# Nanobody changes at a helical site on a Dabb family protein

A helical glutamate, positioned to accept hydrogen bonds from a nanobody's CDR2 loop, marks this site on a Dabb family protein from Oceanispirochaeta. All structures and binding outcomes here are computational estimates, and none has been measured.

Target sequence: MIKHVVMWTLKDKTKAEELKKAIDSMKGKISSLTDIECGINYNENADCDLVLISMHKTRQDLDAYQVDPIHKEVGVLIGGSVSSRHAVDFEY

Starting nanobody (VHH) sequence: QVQLVESGGGLVRTGGSLRLSCAASGSFTKVLAHKWYRQAPGLQREWIATIQMTGIIIYASSVEGRFTGSRENEETVYLYLNNLEPEDTAVYYCEVLGFENYKTYWGQGTQVTVSS

Modelled complex:
């Protein structure tokens, strides 16, 4: 099993709701995506504004998810809205 | 080069419905999403809905269940406003997100006025 964790800072924090809903909307729509959730930071002292946590059965499934048309379109929404990105992928 | 025209606004009574449209024309290399926003006098512009090319439509919590988006084609989308309330009175704007460098384009807006 693989977890893909991504944290972002947003150029405009008012976009957090839109981005969370876009990320959550992929749940159940991509066969290589086992589960996904998105959190909006509540702590004013934290480093990042938004987190994505996705789960995949295999490393190949994570690769397939990242090129899926649904993910690519959400990725464009995210990419236009963020000033930094940090990611960790790990087996569990 | 790229023109966005919102239409379908008007005056309606509380509980009424309207259909807004956003038509994009001109030179687009690729459209990735249409977005709807609204702005009431003296307030910040508020995101309402995003209509993705994949067919996924997401809504702000403030309008979910009352507003419905749809896509006719790559250039034209609609927003159906149902069960309108005076608080929905605003200028409604369409934004188009293009593939190239996240370039965005905005329309001039269409006024929606909801009377008691």
């Amino acid at each position: 099993m693989i977890k893909h964790v991504v944290m972002w800072t947003l150029k405009d924090k008012t976009k957090a709701e839109e981005l969370k809903k876009a990320i959550d909307s992929m749940k159940g729509k991509i066969s290589s995506l086992t589960d996904i959730e998105c959190g909006i930071n509540y702590n004013e002292n934290a480093d990042c504004d938004l987190v994505l946590i996705s789960m995949h059965k295999t490393r190949q499934d994570l690769d397939a998810y990242q090129v899926d048309p649904i993910h690519k379109e959400v990725g464009v929404l995210i990419g236009g809205s963020v000033s930094s990105r940090h990611a960790v992928d790990f087996e569990y | 080069q790229v023109q966005l025209v919102e239409s379908g606004g008007g005056l309606v009574r509380t509980g009424g419905s309207l259909r807004l449209s956003c038509a994009a024309s001109g030179s687009f290399t690729k459209v990735l999403a249409h977005k709807w926003y609204r702005q009431a006098p003296g307030l910040q512009r508020e995101w309402i809905a995003t209509i993705q090319m994949t067919g996924i439509i997401i809504y702000a919590s403030s309008v979910e269940g009352r507003f419905t988006g749809s896509r006719e084609n790559e250039e034209t989308v609609y927003l159906y406003l149902n069960n309108l309330e005076p608080e929905d009175t605003a200028v409604y704007y369409c934004e188009v997100l293009g593939f190239e460098n996240y370039k965005t384009y905005w329309g001039q807006g269409t006024q929606v006025t909801v009377s008691s």

Numbering runs sequentially along each chain rather than following an antibody scheme. The glutamate is the target's Glu73, which shares a helical stretch with Ile70, Val76 and Leu77. Another target helix presents Glu17, Glu18, Lys21 and Ala22, and a loop contributes Lys29. The binder's CDR2 spans both helices, CDR1 and CDR3 reach Val76, and framework residues meet the charged side chains. Each step is compared with the working design, the best found up to that point.

## 1. Q52F

In the Q52F variant, predicted recognition of the target is far better. The binder's Gln52, in CDR2, rests only against the target's Glu73, whereas Phe52 also reaches Ala22 and Leu77. The ring probably covers a nonpolar patch between the helices that a polar amide suits poorly. The binder's Leu32 also gains contact with Glu73, and its Phe99 with Val76. This variant becomes the working design.

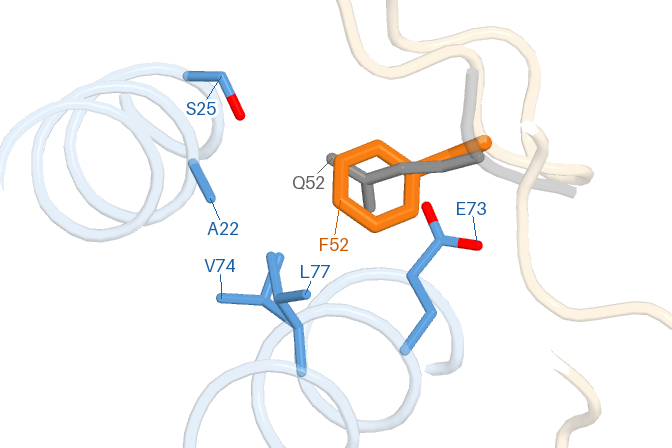
Q52F is shown near target Ala22, Glu73 and Leu77, with the old side chain gray, the new one orange and target residues blue. Here and below, any dashes link polar atoms that lie close in one sampled model; the text goes by what most predictions agree on, which may be fewer bonds.

## 2. L32H and F52K

Consider L32H with F52K: the pair greatly hurts predicted binding. Beforehand, Leu32 in the binder's CDR1 lies against the target's Glu73 and Val76, and Phe52 bridges the helices. The variant cannot be placed reliably, so its contacts are unknown. Polar replacements may suit these surfaces poorly, but their effects cannot be separated. Both are discarded.

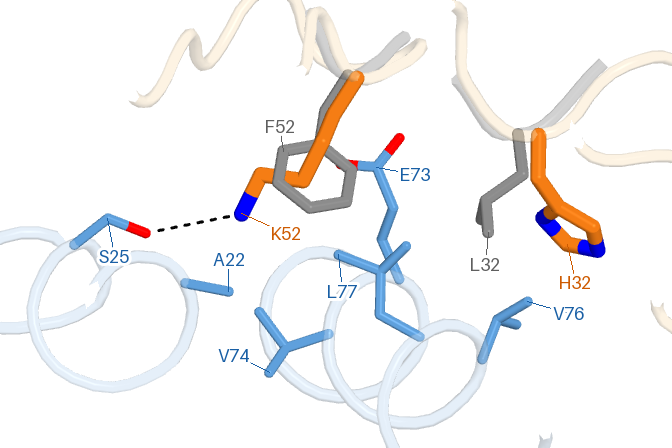
F52K and L32H are shown near target Ala22, Glu73, Val76 and Leu77.

## 3. T50Y and F99D

The modelled interaction made by the T50Y/F99D variant loses strength against the working design. In the binder's CDR2, Tyr50 keeps threonine's hydrogen bond to the target's Glu18 and touches Leu77, while Phe52 loses Leu77, suggesting crowding. In CDR3, Asp99 trades phenylalanine's contact with the target's Val76 for a salt bridge to Lys72. Either change could be responsible, and neither is kept.

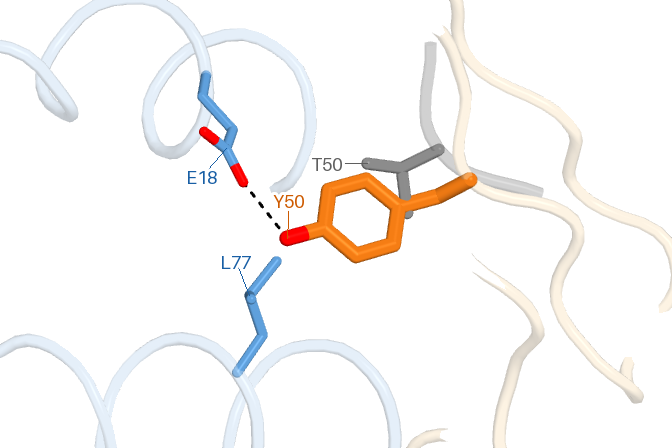
T50Y is shown near target Glu18 and Leu77.

## 4. K30R

The K30R variant brings no clear gain or loss in predicted binding. Neither lysine nor arginine at this CDR1 position touches the target consistently, and the charge is conserved. The working design retains Lys30.

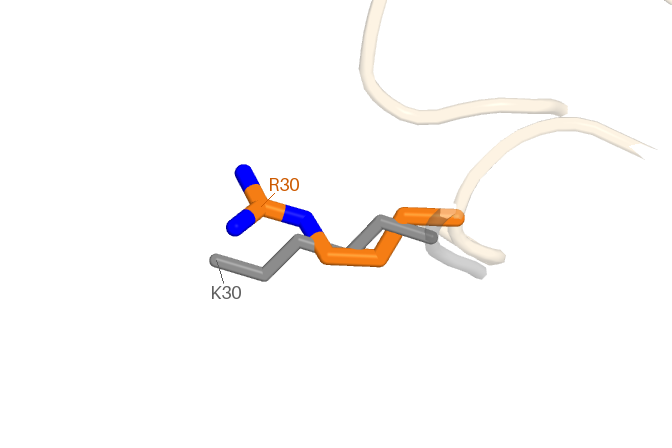
K30R is shown with no target residue close enough to draw.

## 5. K30R and Y102G

With K30R and Y102G in place, predicted binding stays about level. The binder's Arg30 again finds no lasting partner. In CDR3, Gly102 gives up tyrosine's contacts with the target's Val76 and Gly80, which suggests that they contribute little. Neither change is adopted.

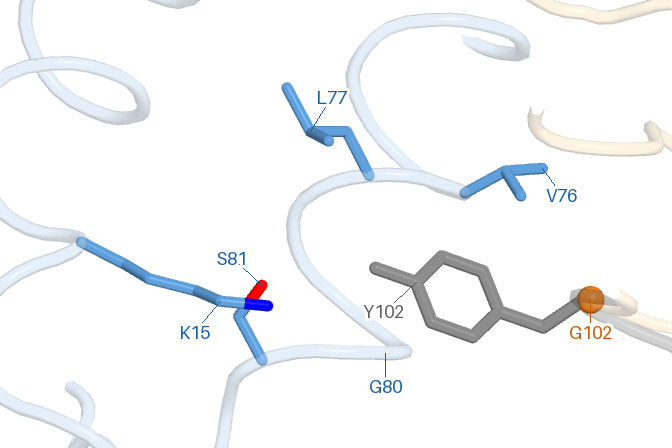
Y102G is shown near target Val76, Leu77 and Gly80.

## 6. I58T

The I58T form is predicted to grip the target about as tightly. Ile58, in the binder's CDR2, lies across the target's Glu18, Lys21 and Ala22, while the smaller threonine reaches only Lys21. The binder's Thr50 also loses its hydrogen bond to Glu18. These losses appear tolerable, but the working design keeps isoleucine.

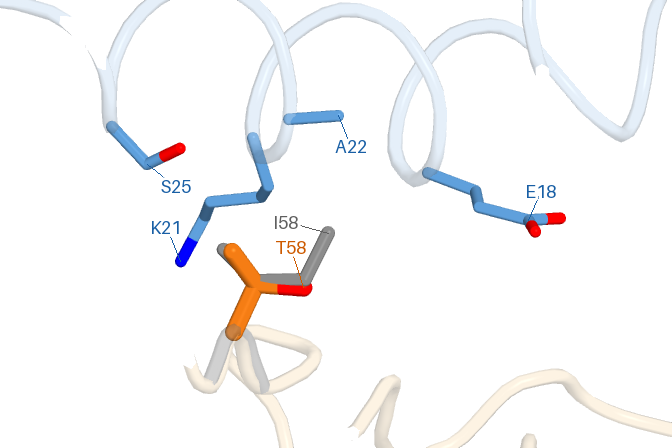
I58T is shown near target Glu18, Lys21 and Ala22.

## 7. F52Y and Y59S

In the F52Y/Y59S variant, predicted recognition is far poorer. The binder's Tyr52 keeps the target's Glu73 but loses Ala22 and Leu77. Ser59, also in CDR2, preserves tyrosine's backbone hydrogen bond to the target's Lys21. A hydroxyl that fits the nonpolar patch poorly is therefore the likelier cause, though it is not tested alone. Both changes are dropped.

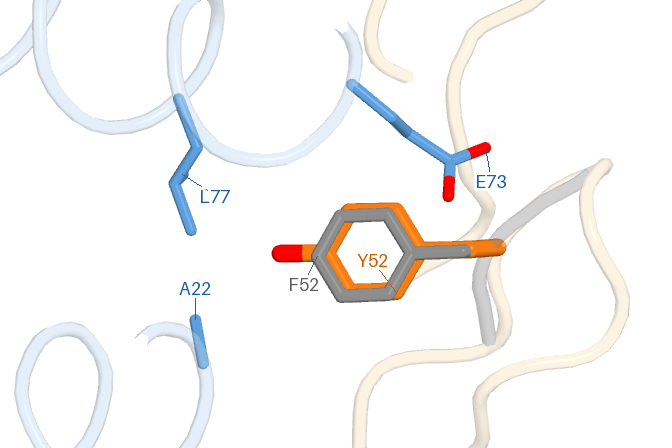
F52Y is shown near target Ala22, Glu73 and Leu77.

## 8. L32G, F52Y and Y102I

Next come L32G, F52Y and Y102I, which together hurt computed binding severely. The binder's Gly32 loses the target's Val76 and only grazes Glu73, Tyr52 again touches just Glu73, and Ile102 has no persistent contact. The repeated loss of Ala22 and Leu77 points to position 52, although removing leucine may add to the cost. None is retained.

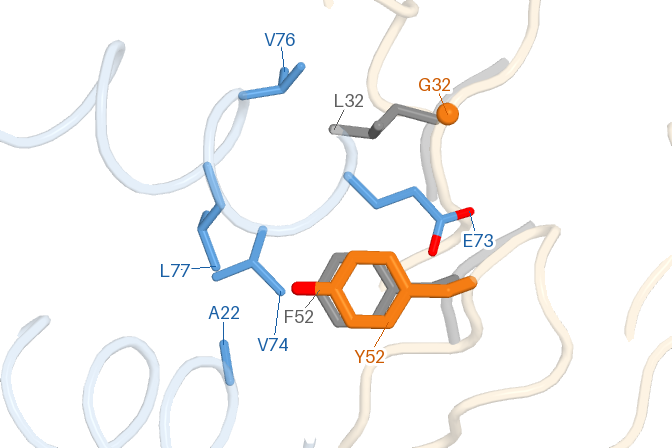
F52Y and L32G are shown near target Ala22, Glu73, Val76 and Leu77.

## 9. T50I and F52V

The predicted interaction of the T50I/F52V variant is much weaker than that of the working design. No dependable binding arrangement emerges, so explanations are tentative. Isoleucine lacks the hydroxyl with which the binder's Thr50 bonds to the target's Glu18, and valine, though nonpolar, may be too short to replace Phe52. The pair is set aside.

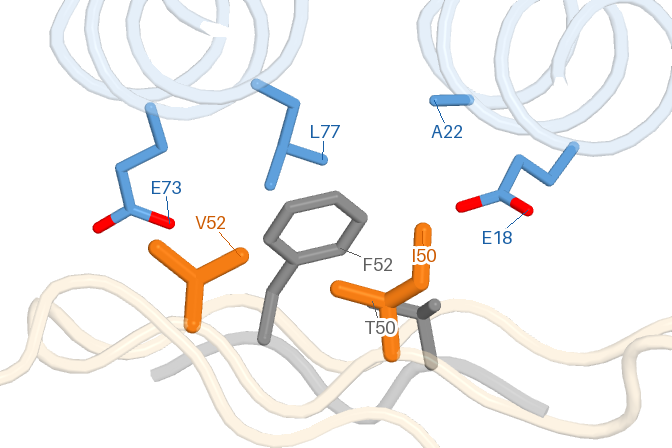
F52V and T50I are shown near target Glu18, Ala22, Glu73 and Leu77.

## 10. I56Y

The I56Y variant is dropped, with far worse predicted binding. Ile56, in the binder's CDR2, sits against the target's Lys29 and Ile70. Tyrosine leaves Ile70 and hydrogen bonds to Ser25 and Lys29. Elsewhere, the binder's Leu32, Tyr59 and Phe99 lose their respective contacts with Glu73, Lys21 and Val76. The larger ring may shift the binder enough to outweigh its new bonds.

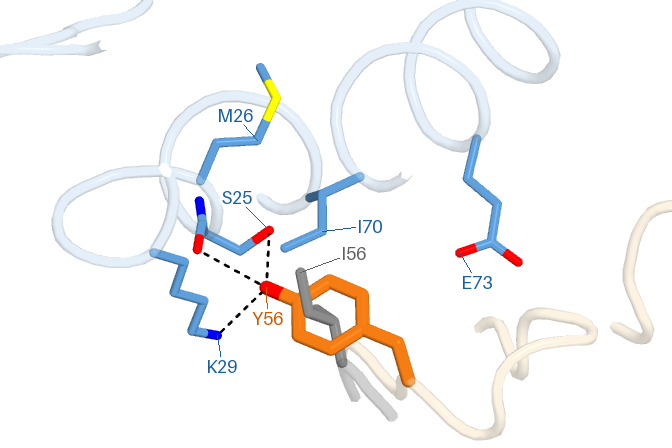
I56Y is shown near target Ser25, Lys29 and Ile70.

## 11. T54I, I58L and F99T

With T54I, I58L and F99T in place, computed binding is roughly unchanged. In the binder's CDR2, Ile54 loses threonine's side-chain hydrogen bond to the target's Glu73, keeps the backbone bond, and adds Pro69 and Ile70. The binder's Leu58 holds Lys21 and Ala22 but not Glu18, and its Thr99 leaves Val76. Gains and losses may cancel. The working design stands.

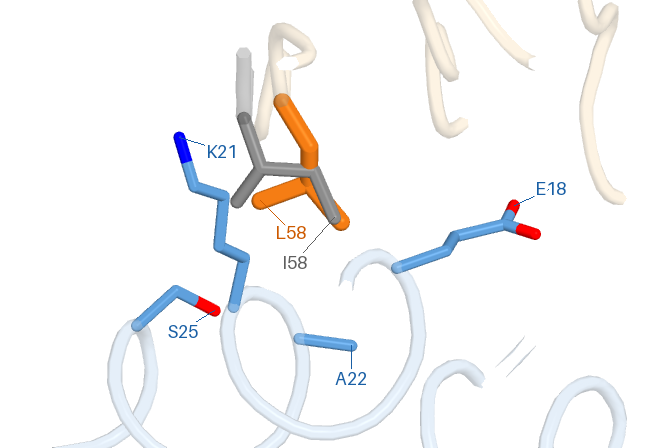
I58L is shown near target Glu18, Lys21 and Ala22.

## 12. Y59H and Y102I

The Y59H/Y102I form is expected to hold the target about as firmly. The binder's His59 keeps the hydrogen bond to the target's Lys21, which uses the binder's backbone and needs no particular side chain. Ile102 loses the target's Gly80 and only brushes Val76, again suggesting that Tyr102 is dispensable. Neither change is carried forward.

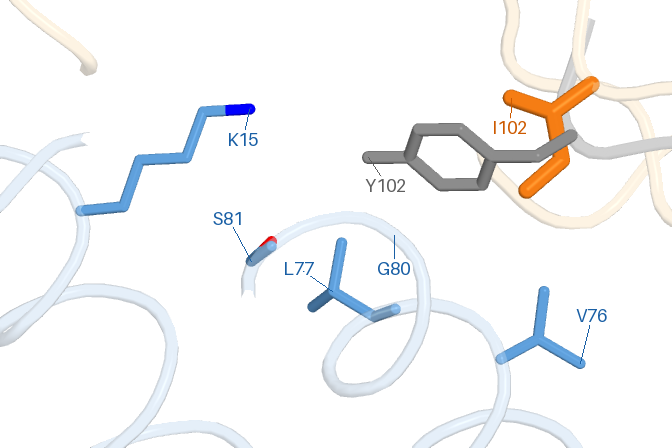
Y102I is shown near target Val76, Leu77 and Gly80.

## 13. F52N

In the F52N variant, modelled recognition is much poorer. The binder's Asn52 hydrogen bonds to the target's Glu73 but abandons Ala22 and Leu77, while its Ile56 loses Lys29 and Ile70. This single change suggests that a polar bond cannot replace the ring's nonpolar coverage. Phe52 stays.

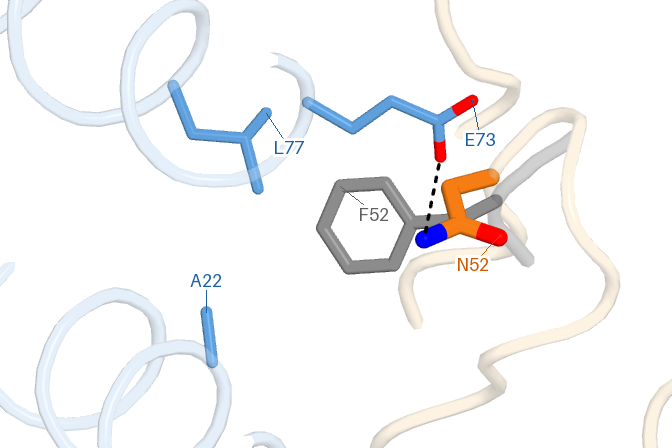
F52N is shown near target Ala22, Glu73 and Leu77.

## 14. L32N and M53A

Consider L32N with M53A: the pair helps predicted binding. The binder's Asn32 retains leucine's contacts with the target's Glu73 and Val76 and adds a hydrogen bond to the Glu73 backbone. In CDR2, Met53 only grazes Glu73, whereas Ala53 bonds to it through its own backbone. A closer polar fit around the glutamate is plausible, but neither change can be credited alone. Both enter the working design.

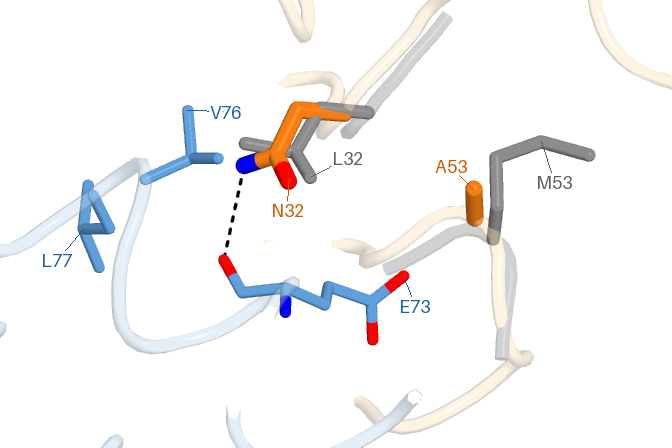
L32N and M53A are shown near target Glu73, Val76 and Leu77.

## 15. I58Y

The computed interaction made by the I58Y variant loses much of the working design's strength. The binder's Tyr58 keeps the target's Lys21 and Ala22 but loses Glu18, as do the hydrogen bonds from the binder's Trp47 and Thr50. Similar losses are tolerated with I58T, so the ring's bulk may matter more than the missing contacts. Ile58 is retained.

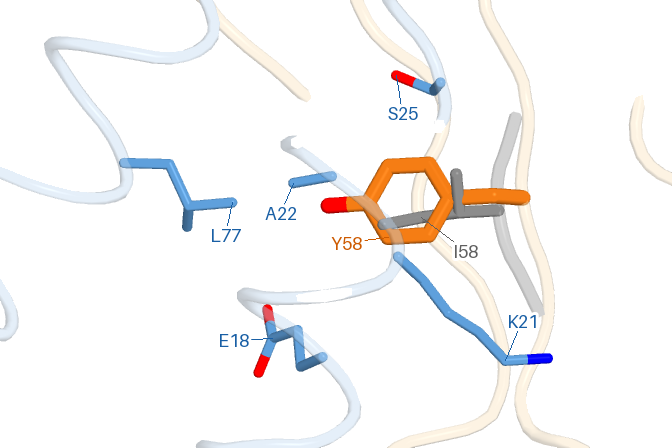
I58Y is shown near target Glu18, Lys21 and Ala22.

## 16. F52H and T54K

The F52H/T54K variant is rejected, with worse predicted binding. The binder's His52 keeps the target's Glu73 but loses Ala22, Val74 and Leu77, consistent with a smaller, more polar ring. Lys54 reaches the target's Pro69 but gives up threonine's side-chain bond to Glu73, forming no salt bridge in return. The binder's Asn32 also loses its hydrogen bond. Either change may contribute.

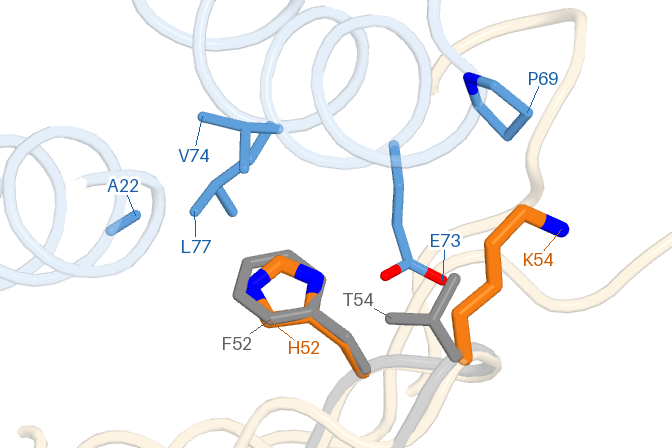
F52H and T54K are shown near target Ala22, Pro69, Glu73, Val74 and Leu77.

## 17. T54S, G98L and F99Y

With T54S, G98L and F99Y in place, predicted binding rises. The binder's Ser54 preserves threonine's backbone and side-chain hydrogen bonds to the target's Glu73 with less bulk. In CDR3, Leu98 only skims the target's Val76, as glycine does, while Tyr99 keeps Val76 and extends to Glu73. That extension may help, but no change is isolated. All three join the working design.

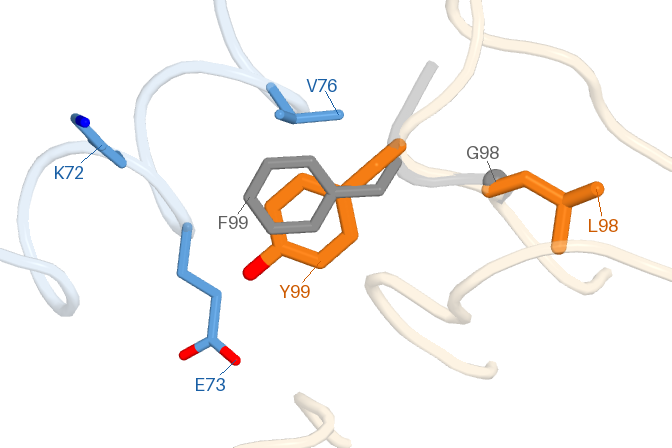
F99Y and G98L are shown near target Lys72, Glu73 and Val76.

## 18. F52G and I58Y

The F52G/I58Y form is predicted to grip the target less tightly. The binder's Gly52 loses the target's Ala22 and Leu77 and scarcely reaches Glu73. Tyr58 exchanges Glu18 for Ser25, and the binder's Thr50 loses its Glu18 bond. The contacts do not explain why the decline is milder than with I58Y alone, tested on an earlier working design. Neither change is kept.

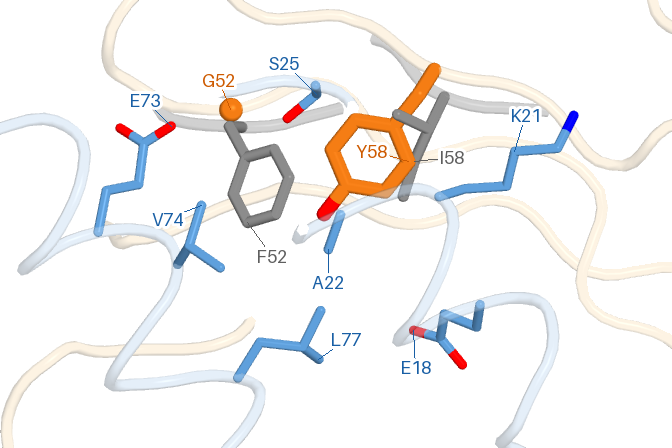
I58Y and F52G are shown near target Glu18, Lys21, Ala22, Ser25, Glu73 and Leu77.

## Final design and target preferences

The best design comes from step 17 and carries L32N, Q52F, M53A, T54S, G98L and F99Y. Its interface is confidently modelled, and its predicted binding is far better than that of the starting nanobody.

Final sequence: QVQLVESGGGLVRTGGSLRLSCAASGSFTKVNAHKWYRQAPGLQREWIATIFASGIIIYASSVEGRFTGSRENEETVYLYLNNLEPEDTAVYYCEVLLYENYKTYWGQGTQVTVSS

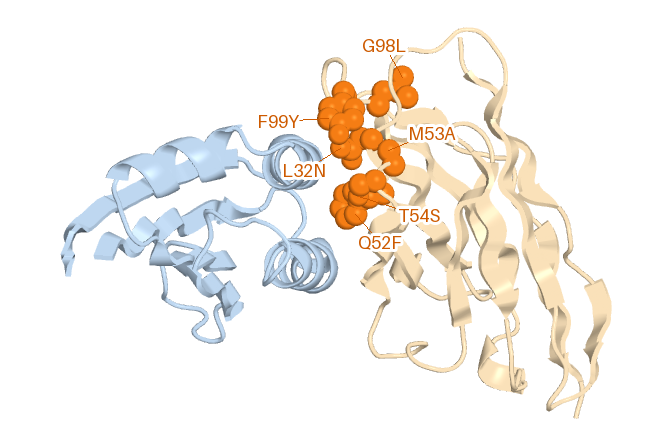
The final complex is shown with the target pale blue, the binder pale orange and side chains that differ from the start as orange spheres.

The predictions most clearly favor phenylalanine at binder position 52, spanning the target's Ala22, Glu73 and Leu77. Every variant that replaces it fares worse, although most carry other changes.

Around the target's Glu73, they favor a combination of asparagine at binder position 32 and small residues at 53 and 54, all supplying hydrogen bonds, with tyrosine at 99 also covering Val76. The binder's Lys35, Trp47, Thr50, Ser61 and Glu64 engage the target's Glu17, Glu18 and Lys21, but none is tested individually. Binder positions 30, 59 and 102 appear more permissive.

The predictions favor moderate size at binder positions 56 and 58: isoleucine serves at both, and 58 also tolerates threonine or leucine. They argue against tyrosine at either position, and against trading the nonpolar fit between the helices for an extra hydrogen bond.